# Antibody Fv swaps against a Sphingobacterium phage protein

Target, a phage protein from Sphingobacterium: MKKQNSRILDLKEVGFTDLEGNFTAINFDQKDLGNTLFKNAQSIEMDAFAKAIHTDGKAELNEVVEGELISMVQHMYQHRVSQALIETIKKIK

Starting Fv, numbered sequentially along each chain: VH: QVQLLESGAELARPGASVKLSCKASGYTFTFFDIQWVRQRPGQGLEWIGAIDILDDDTRYSQKFKGKATLTADTSSSTASMQLSSLASEDSAVYYCARIGAFDHYWGQGTSVTVSS VL: DIQMTQSPSSLSASLGGKVTITCKANQDINKYVAWYQHKPGKGPRLLIYYSSLLASGISSRFSGSGSGRDYSFSISNLEPEDAATYYCLQLKYYPLTFGGGTKLEIK

Backbone model:
């Protein structure tokens, strides 16, 4: 039997981790991020993802959303903020 | 709503310095770089430089190294540009802007006039 | 540094017509191109971002296209208010670079 695990991006889990392993969460404006993703979405899957980010601050990833999301985020914020988000996305299996 | 509000017009003598300010509102100031752009009368748009506010790191167009100094104050959400050793060719309108892949916001412009 | 070669430097066109302006980058900038309208006494106004996406509140008479190194911007059904100078901007790499501009006159 094949098991299906939800891959969830939760904005509360995105932050900076220093070399000692100390985590500092980034305080995203989830509504602003959701609106930016929604305005610029190029797929139906990204539309749904954007709405969930806007409303819940978390959303399900799939391979379609992940690629589009990484591409959009790359230059969305200051480079360390964008990179923290991209690295979190890539860690979710 | 995102807004960039620039300081008022400046009149300066040759050799002086001026400091222009750009107050940001409606977003998390440290999440985005602030760009500075000028337009001299009858000329095109010129990129001056940018400040990475989170890391307090600056980049300058080669033309403006030594002319412009970019700073930011996170407590007041204000980016500033100091122009030094002013000459008549520095008379221009100066803009601050937040320029990302998907969202671009501009200040209204600050006129700097250098006259003897 | 990225060079943006914008053509033509000036245009004159009739009301109701269509114009096309191009920018060519000296290396791949992956659609990180914006198009701006600039009028004297006003700040630059974003028209097109990410090569082809229409900015909020901008008429669909404005359009953009392109990828890689080659980018185009068009205005259809020209109106008197379209008289302005237009710029491309690349924003993939620092330093950010503007094209040289295209002054559009409406006859």
């Amino acid at each position: 039997m094949k098991k299906q695990n939800s891959r969830i991006l939760d904005l509360k889990e995105v932050g900076f981790t220093d070399l000692e392993g100390n985590f500092t969460a980034i305080n995203f404006d989830q509504k602003d991020l959701g609106n930016t993703l929604f305005k610029n979405a190029q797929s139906i899957e990204m539309d749904a993802f954007a709405k969930a980010i806007h409303t819940d601050g978390k959303a399900e990833l799939n391979e379609v959303v992940e690629g589009e999301l990484i591409s959009m985020v790359q230059h969305m914020y200051q480079h360390r903020v964008s990179q923290a988000l991209i690295e979190t996305i890539k860690k979710i299996k | 709503q995102v807004q960039l509000l620039e300081s008022g017009a400046e009149l300066a003598r040759p050799g002086a310095s001026v400091k222009l300010s750009c107050k940001a509102s409606g977003y998390t100031f440290t999440f985005f770089d602030i760009q500075w752009v000028r337009q001299r009368p009858g000329q095109g748009l010129e990129w001056i430089g940018a400040i990475d506010i989170l890391d307090d790191d600056t980049r300058y167009s080669q033309k403006f190294k030594g002319k412009a100094t970019l700073t930011a104050d996170t407590s007041s959400s204000t980016a500033s540009m100091q122009l030094s050793s002013l000459a008549s060719e520095d008379s221009a309108v100066y803009y601050c802007a937040r320029i990302g892949a998907f969202d671009h916001y501009w200040g209204q412009g600050t006129s700097v006039t250098v006259s003897s | 540094d990225i060079q943006m070669t914008q053509s033509p430097s000036s245009l004159s066109a009739s009301l109701g017509g269509k114009v096309t302006i191009t920018c060519k980058a000296n290396q791949d900038i992956n659609k990180y191109v914006a198009w701006y309208q600039h009028k004297p006494g006003k700040g630059p106004r974003l028209l097109i971002y990410y090569s082809s996406l229409l900015a909020s509140g901008i008429s669909s008479r404005f359009s953009g296209s392109g990828s890689g190194r080659d980018y185009s911007f068009s205005i259809s059904n020209l109106e008197p208010e379209d008289a302005a100078t237009y710029y491309c901007l690349q924003l993939k790499y620092y330093p950010l670079t503007f094209g040289g501009g295209t002054k559009l006159e409406i006859k």

Every structure and binding effect described here is computed, not measured.

## VH F32M and D103R

Together, VH F32M in CDR-H1 and D103R in CDR-H3 are predicted to impair binding severely. Originally, VH Phe32 rests against target Tyr77, and VH Asp103 forms a salt bridge with target Lys39. The candidate cannot be placed reliably, and neither swap can be blamed alone.

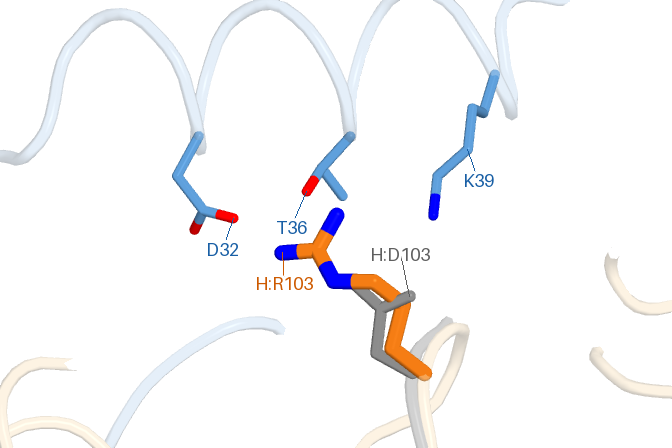
VH D103R overlaid on the earlier pose near target Asp32, Thr36 and Lys39, with the old side chain gray, the new orange and the target blue. Only one of the repeated predictions is pictured each time, with dashes for its possible hydrogen bonds; only those that persist from model to model count as bonds in the text.

## VH F31N

With VH F31N in CDR-H1, predicted affinity is much higher. Phe31 lay against target Ile26, Phe28, Tyr77 and Val81. Asn31 keeps the Val81 contact and a backbone hydrogen bond to target Gln78, and adds a bond to the target's Asn27 backbone, which may favor a polar partner.

VH Thr28 also bonds to that backbone, and VH Phe102 gains target Thr36 and Met76, while the Lys39 salt bridge and some CDR-H2 contacts with Gln78 disappear. This becomes the running best.

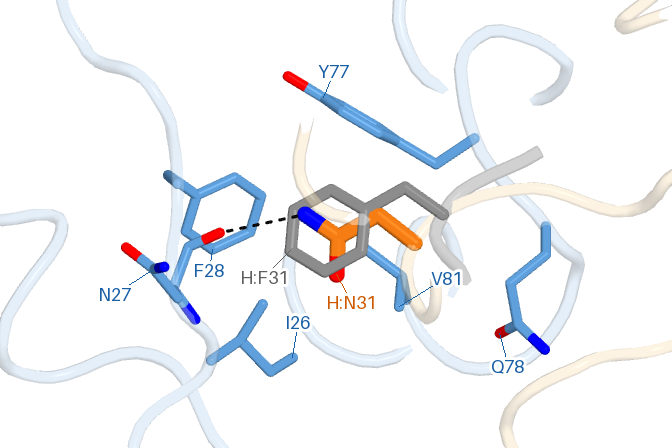
VH F31N among target Ile26, Asn27, Phe28, Tyr77, Gln78 and Val81.

## VL S51T

VL S51T in CDR-L2 comes out behind in the prediction. Neither residue touches the target consistently, so contacts do not explain the loss.

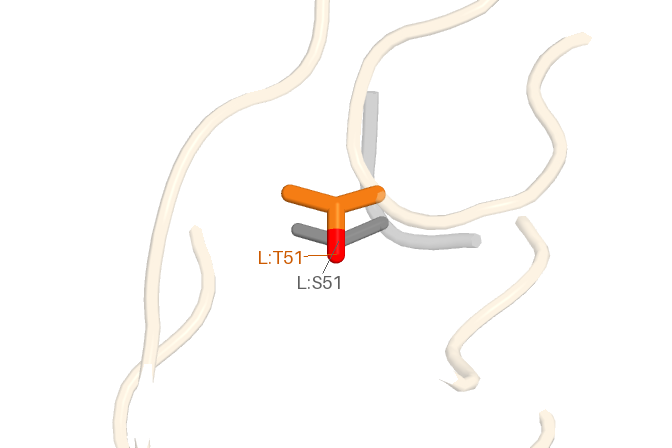
VL S51T, with no target residue close enough to draw.

## VL Y32I

Predicted affinity is essentially unchanged by VL Y32I in CDR-L1. Isoleucine leans on target His75 as tyrosine does, suggesting that the ring is dispensable. The running best keeps tyrosine.

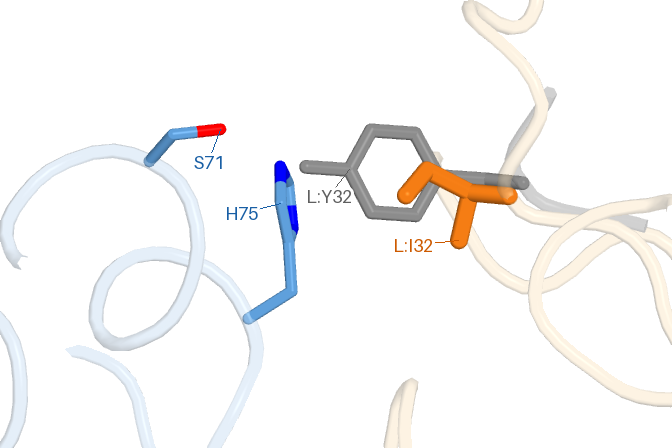
VL Y32I beside target Ser71 and His75.

## VL L53R

VL L53R in CDR-L2 is predicted to improve binding. Leucine only grazes target Asn40, whereas arginine hydrogen-bonds to its backbone. A longer, positively charged side chain may suit this polar spot. The swap joins F31N in the running best.

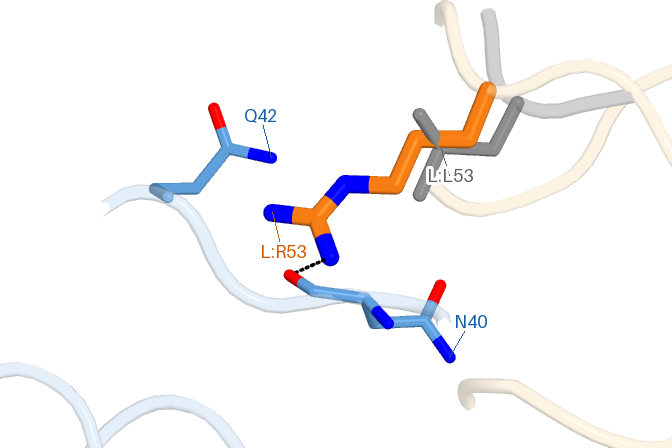
VL L53R beside target Asn40 and Gln42.

## VH L54W

By the model, VH L54W in CDR-H2 makes the Fv much less likely to bind. Leucine nestles against target Phe16, Gln78 and Arg80. Tryptophan keeps Phe16, reaches target Thr24 and Ile26, and bonds to Gln78 through its backbone, but stops packing against Gln78 and Arg80. Leucine's fit apparently outweighs the contacts gained here and nearby.

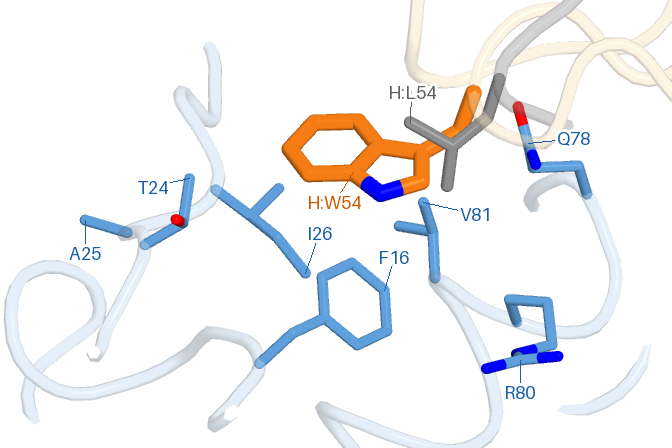
VH L54W among target Phe16, Thr24, Ile26, Gln78 and Arg80.

## VH L54W and VL L96W

Pairing VH L54W with VL L96W in CDR-L3 leaves predicted affinity far below the running best. VH Trp54 again trades target Gln78 and Arg80 for Thr24 and Ile26, and VL Arg53 loses its bond to target Asn40. Neither residue at VL 96 makes a lasting target contact, and the second swap brings no rescue.

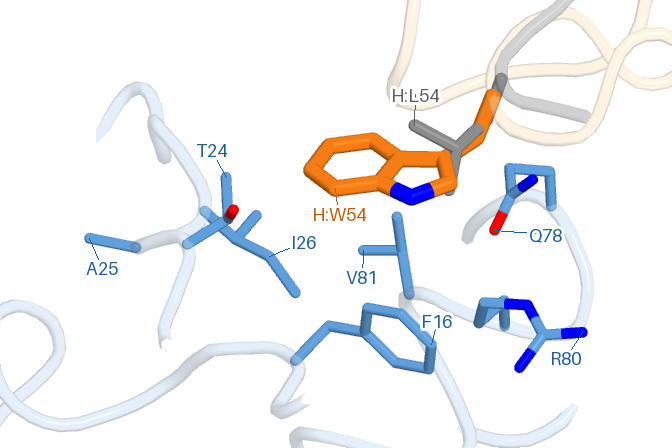
VH L54W in the paired candidate, near target Phe16, Thr24, Ile26 and Arg80.

## VL Y32T

VL Y32T falls far behind in the prediction. Threonine scarcely reaches target His75, and VH Asp103 now sits near the like-charged target Asp32. Since isoleucine is tolerated, this position probably needs enough nonpolar bulk to cover His75.

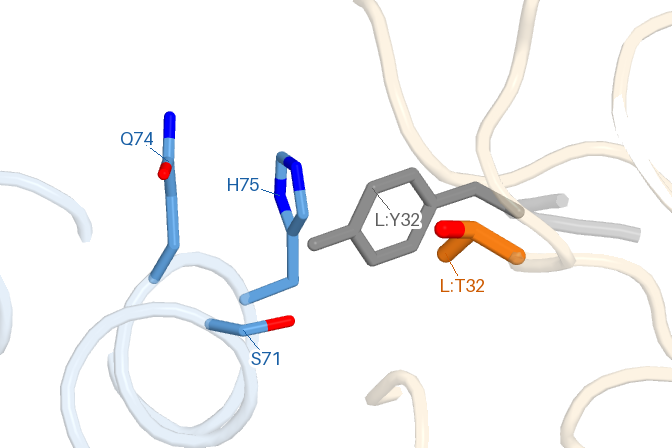
VL Y32T beside target Ser71, Gln74 and His75.

## VH F32Y

Predicted affinity is lower with VH F32Y. Both rings lie against target Tyr77, so the contacts leave the cost of the added hydroxyl unexplained.

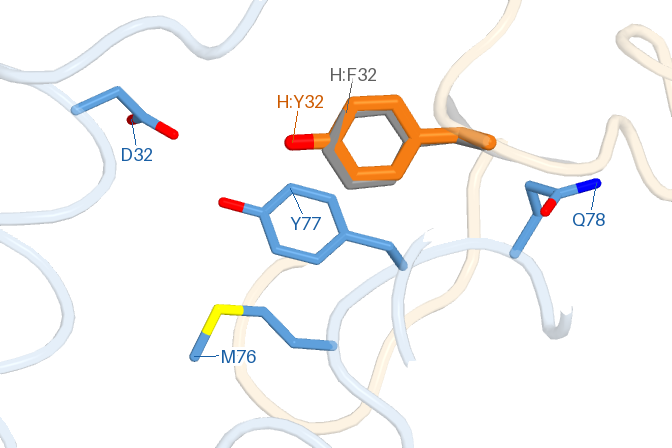
VH F32Y near target Asp32, Met76, Tyr77 and Gln78.

## VH L54D

VH L54D is predicted to impair binding sharply. Aspartate forms a salt bridge with target Arg80 and a backbone bond to target Gln78, but gives up leucine's packing, and VH Asp52 loses its hydrogen bond to Gln78. Charge pairing seems a poor substitute for a well-fitted hydrophobic group.

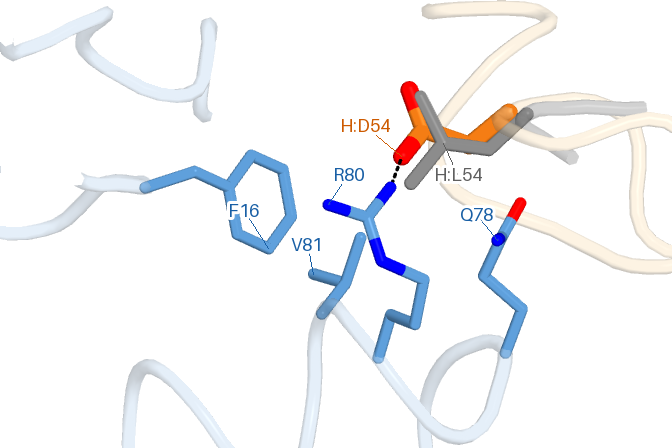
VH L54D among target Phe16, Gln78, Arg80 and Val81.

## VL Y49F

The framework swap VL Y49F gives much lower predicted affinity. Tyrosine both hydrogen-bonds to and presses against target Asn40, while phenylalanine merely brushes it. The hydroxyl, their only difference, likely anchors this contact.

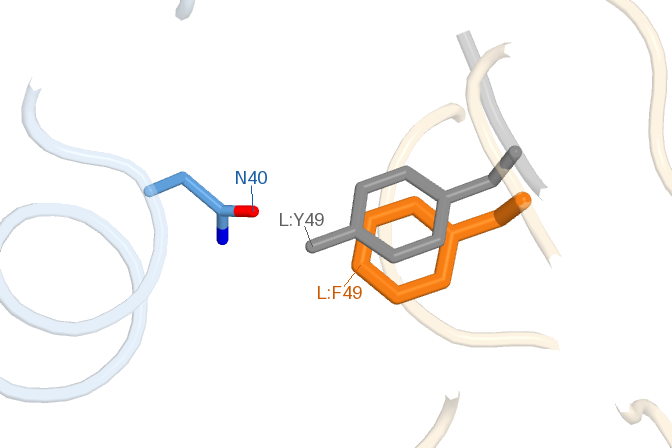
VL Y49F beside target Asn40.

## VH D103Y

The VH D103Y candidate is far less likely to bind, by the model. Aspartate's hydrogen bond to target Thr36 gives way to tyrosine packing against target Met76 and bonding to its backbone. VL Arg53 also loses its bond to target Asn40, so the bulky ring may disturb the wider fit.

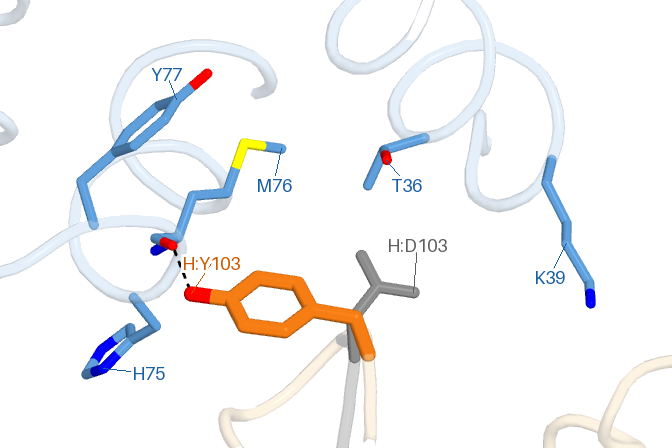
VH D103Y near target Thr36, Lys39 and Met76.

## VH A101L

VH A101L in CDR-H3 lowers predicted affinity. Both residues touch target His75 and share a backbone hydrogen bond with it. VL Tyr32 gains a bond to His75, but VH Asp103 ends up near target Asp32, where repulsion may outweigh that gain.

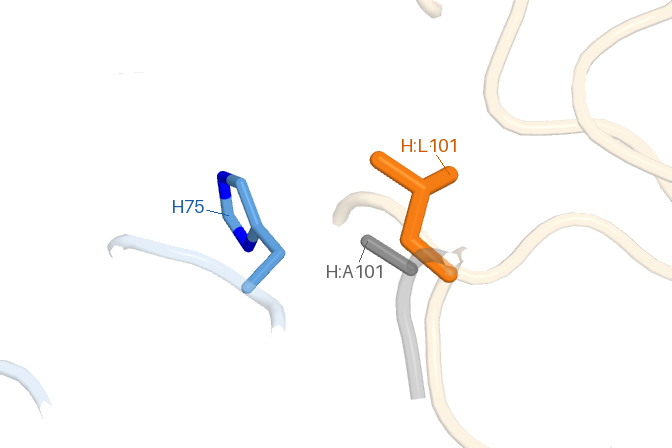
VH A101L beside target His75.

## VH L54W and A101L

Combined, VH L54W and A101L come out far behind in the prediction. Trp54 meets target Phe16 and Ile26 but leaves Gln78 and Arg80, Leu101 preserves the contacts with target His75, and VL Arg53 loses its bond to target Asn40. Two individually unfavorable swaps fail to compensate for each other.

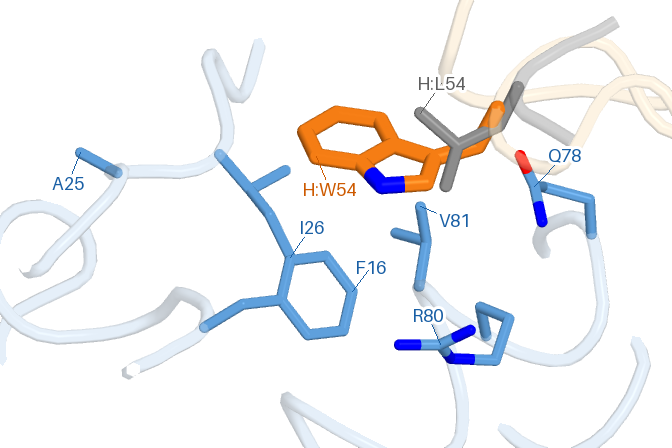
VH L54W in the combined candidate, near target Phe16, Ile26, Gln78 and Arg80.

## VH F32Y and D33S

VH F32Y with D33S, both in CDR-H1, comes out ahead in the prediction. Position 32 still rests on target Tyr77, and position 33 still only skims target Gln78. The contacts change in CDR-H2: the VH Ile53 and Leu54 backbones now bond to Gln78, Leu54 stops packing against it, and VH Asp52 exchanges its Gln78 hydrogen bond for packing.

Because F32Y alone is unfavorable, D33S makes the difference in this pairing, perhaps by letting the neighboring loop settle around Gln78. Serine is untested without Tyr32. Both swaps enter the running best.

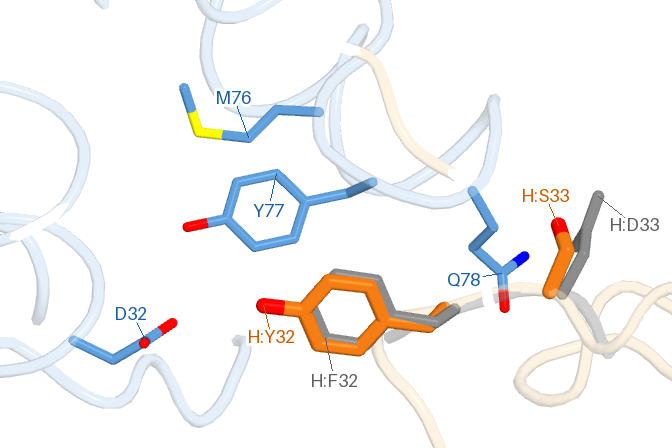
VH F32Y and D33S near target Asp32, Met76, Tyr77 and Gln78.

## VL R53K

VL R53K leaves predicted affinity about level. In the running best, arginine lies against target Asn40 and bonds to both its backbone and side chain; lysine keeps only the packing. Reach or positive charge may therefore matter more than those bonds. Arginine stays.

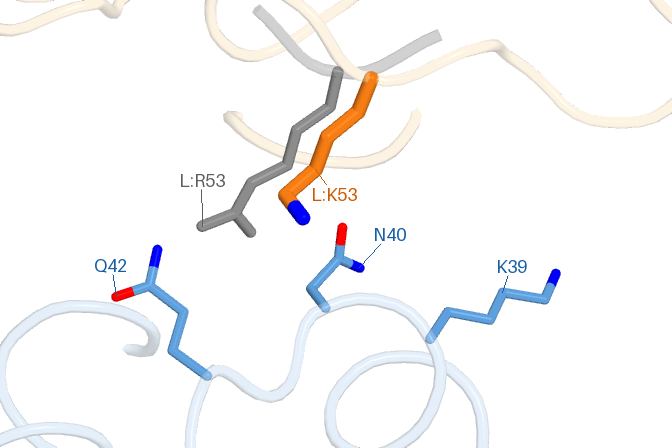
VL R53K beside target Lys39, Asn40 and Gln42.

## VH Y32A

With VH Y32A, the model finds binding much less likely. Alanine removes the ring that meets target Tyr77, and no dependable bound arrangement emerges. That aromatic contact may help seat the Fv.

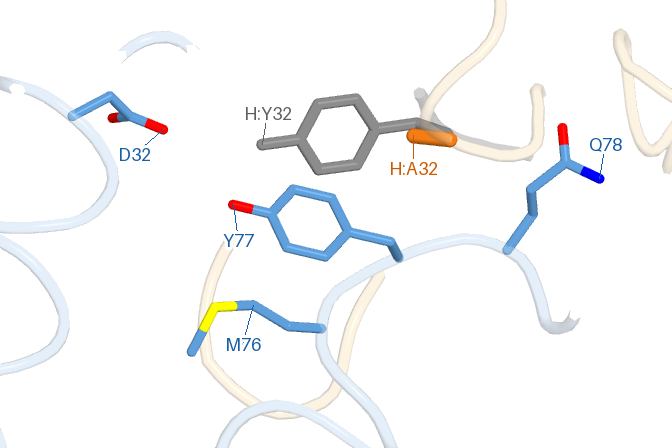
VH Y32A with target Asp32, Met76, Tyr77 and Gln78.

## VH F102Y

VH F102Y in CDR-H3 roughly ties the running best in the prediction. Either ring contacts target Thr36, Asn40, Met72 and Met76, so the hydroxyl appears to fit without contributing. Phenylalanine is retained.

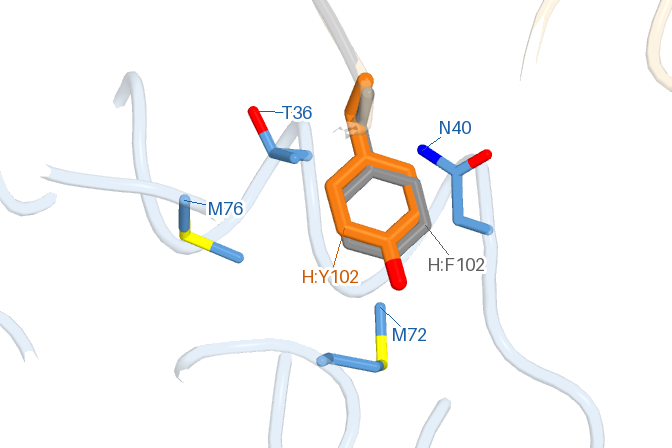
VH F102Y among target Thr36, Asn40, Met72 and Met76.

## VH F31N, F32Y and D33S with VL L53R

The best design overall carries these four swaps. Its predicted affinity is much higher than the starting Fv's, and its interface is modelled with confidence.

Final sequence: VH: QVQLLESGAELARPGASVKLSCKASGYTFTNYSIQWVRQRPGQGLEWIGAIDILDDDTRYSQKFKGKATLTADTSSSTASMQLSSLASEDSAVYYCARIGAFDHYWGQGTSVTVSS VL: DIQMTQSPSSLSASLGGKVTITCKANQDINKYVAWYQHKPGKGPRLLIYYSSRLASGISSRFSGSGSGRDYSFSISNLEPEDAATYYCLQLKYYPLTFGGGTKLEIK

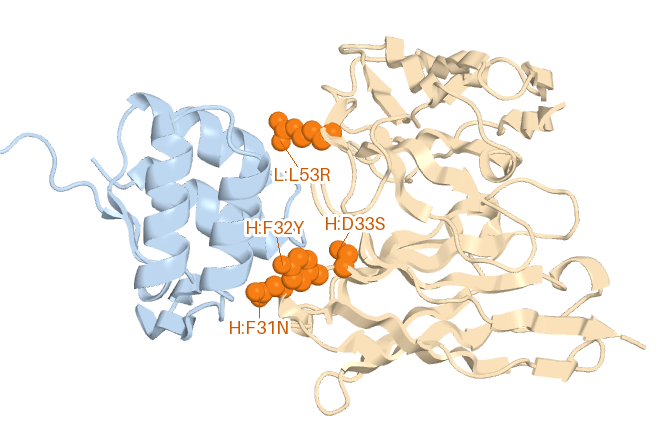
The final complex, with the target pale blue, the binder pale orange and the changed side chains as orange spheres.

## What the predictions favor

In CDR-H1, the predictions favor asparagine at VH 31 for the target's Asn27 backbone and an aromatic ring at VH 32 against target Tyr77, with serine at VH 33 when that ring is tyrosine. In CDR-H2, they favor backbone bonds to target Gln78 and a medium-sized hydrophobic residue, leucine, at VH 54 against target Phe16 and Arg80.

Target His75 is best met by a small residue at VH 101 and tyrosine or isoleucine at VL 32. Around target Asn40, the model prefers tyrosine at VL 49 and arginine or lysine at VL 53, and accepts phenylalanine or tyrosine at VH 102.

The predictions argue against tryptophan or aspartate at VH 54, alanine at VH 32, leucine at VH 101, tyrosine at VH 103, threonine at VL 32 or 51, and removing the VL Tyr49 hydroxyl. A new salt bridge or a larger ring should not be expected to improve binding if it displaces a contact that already fits.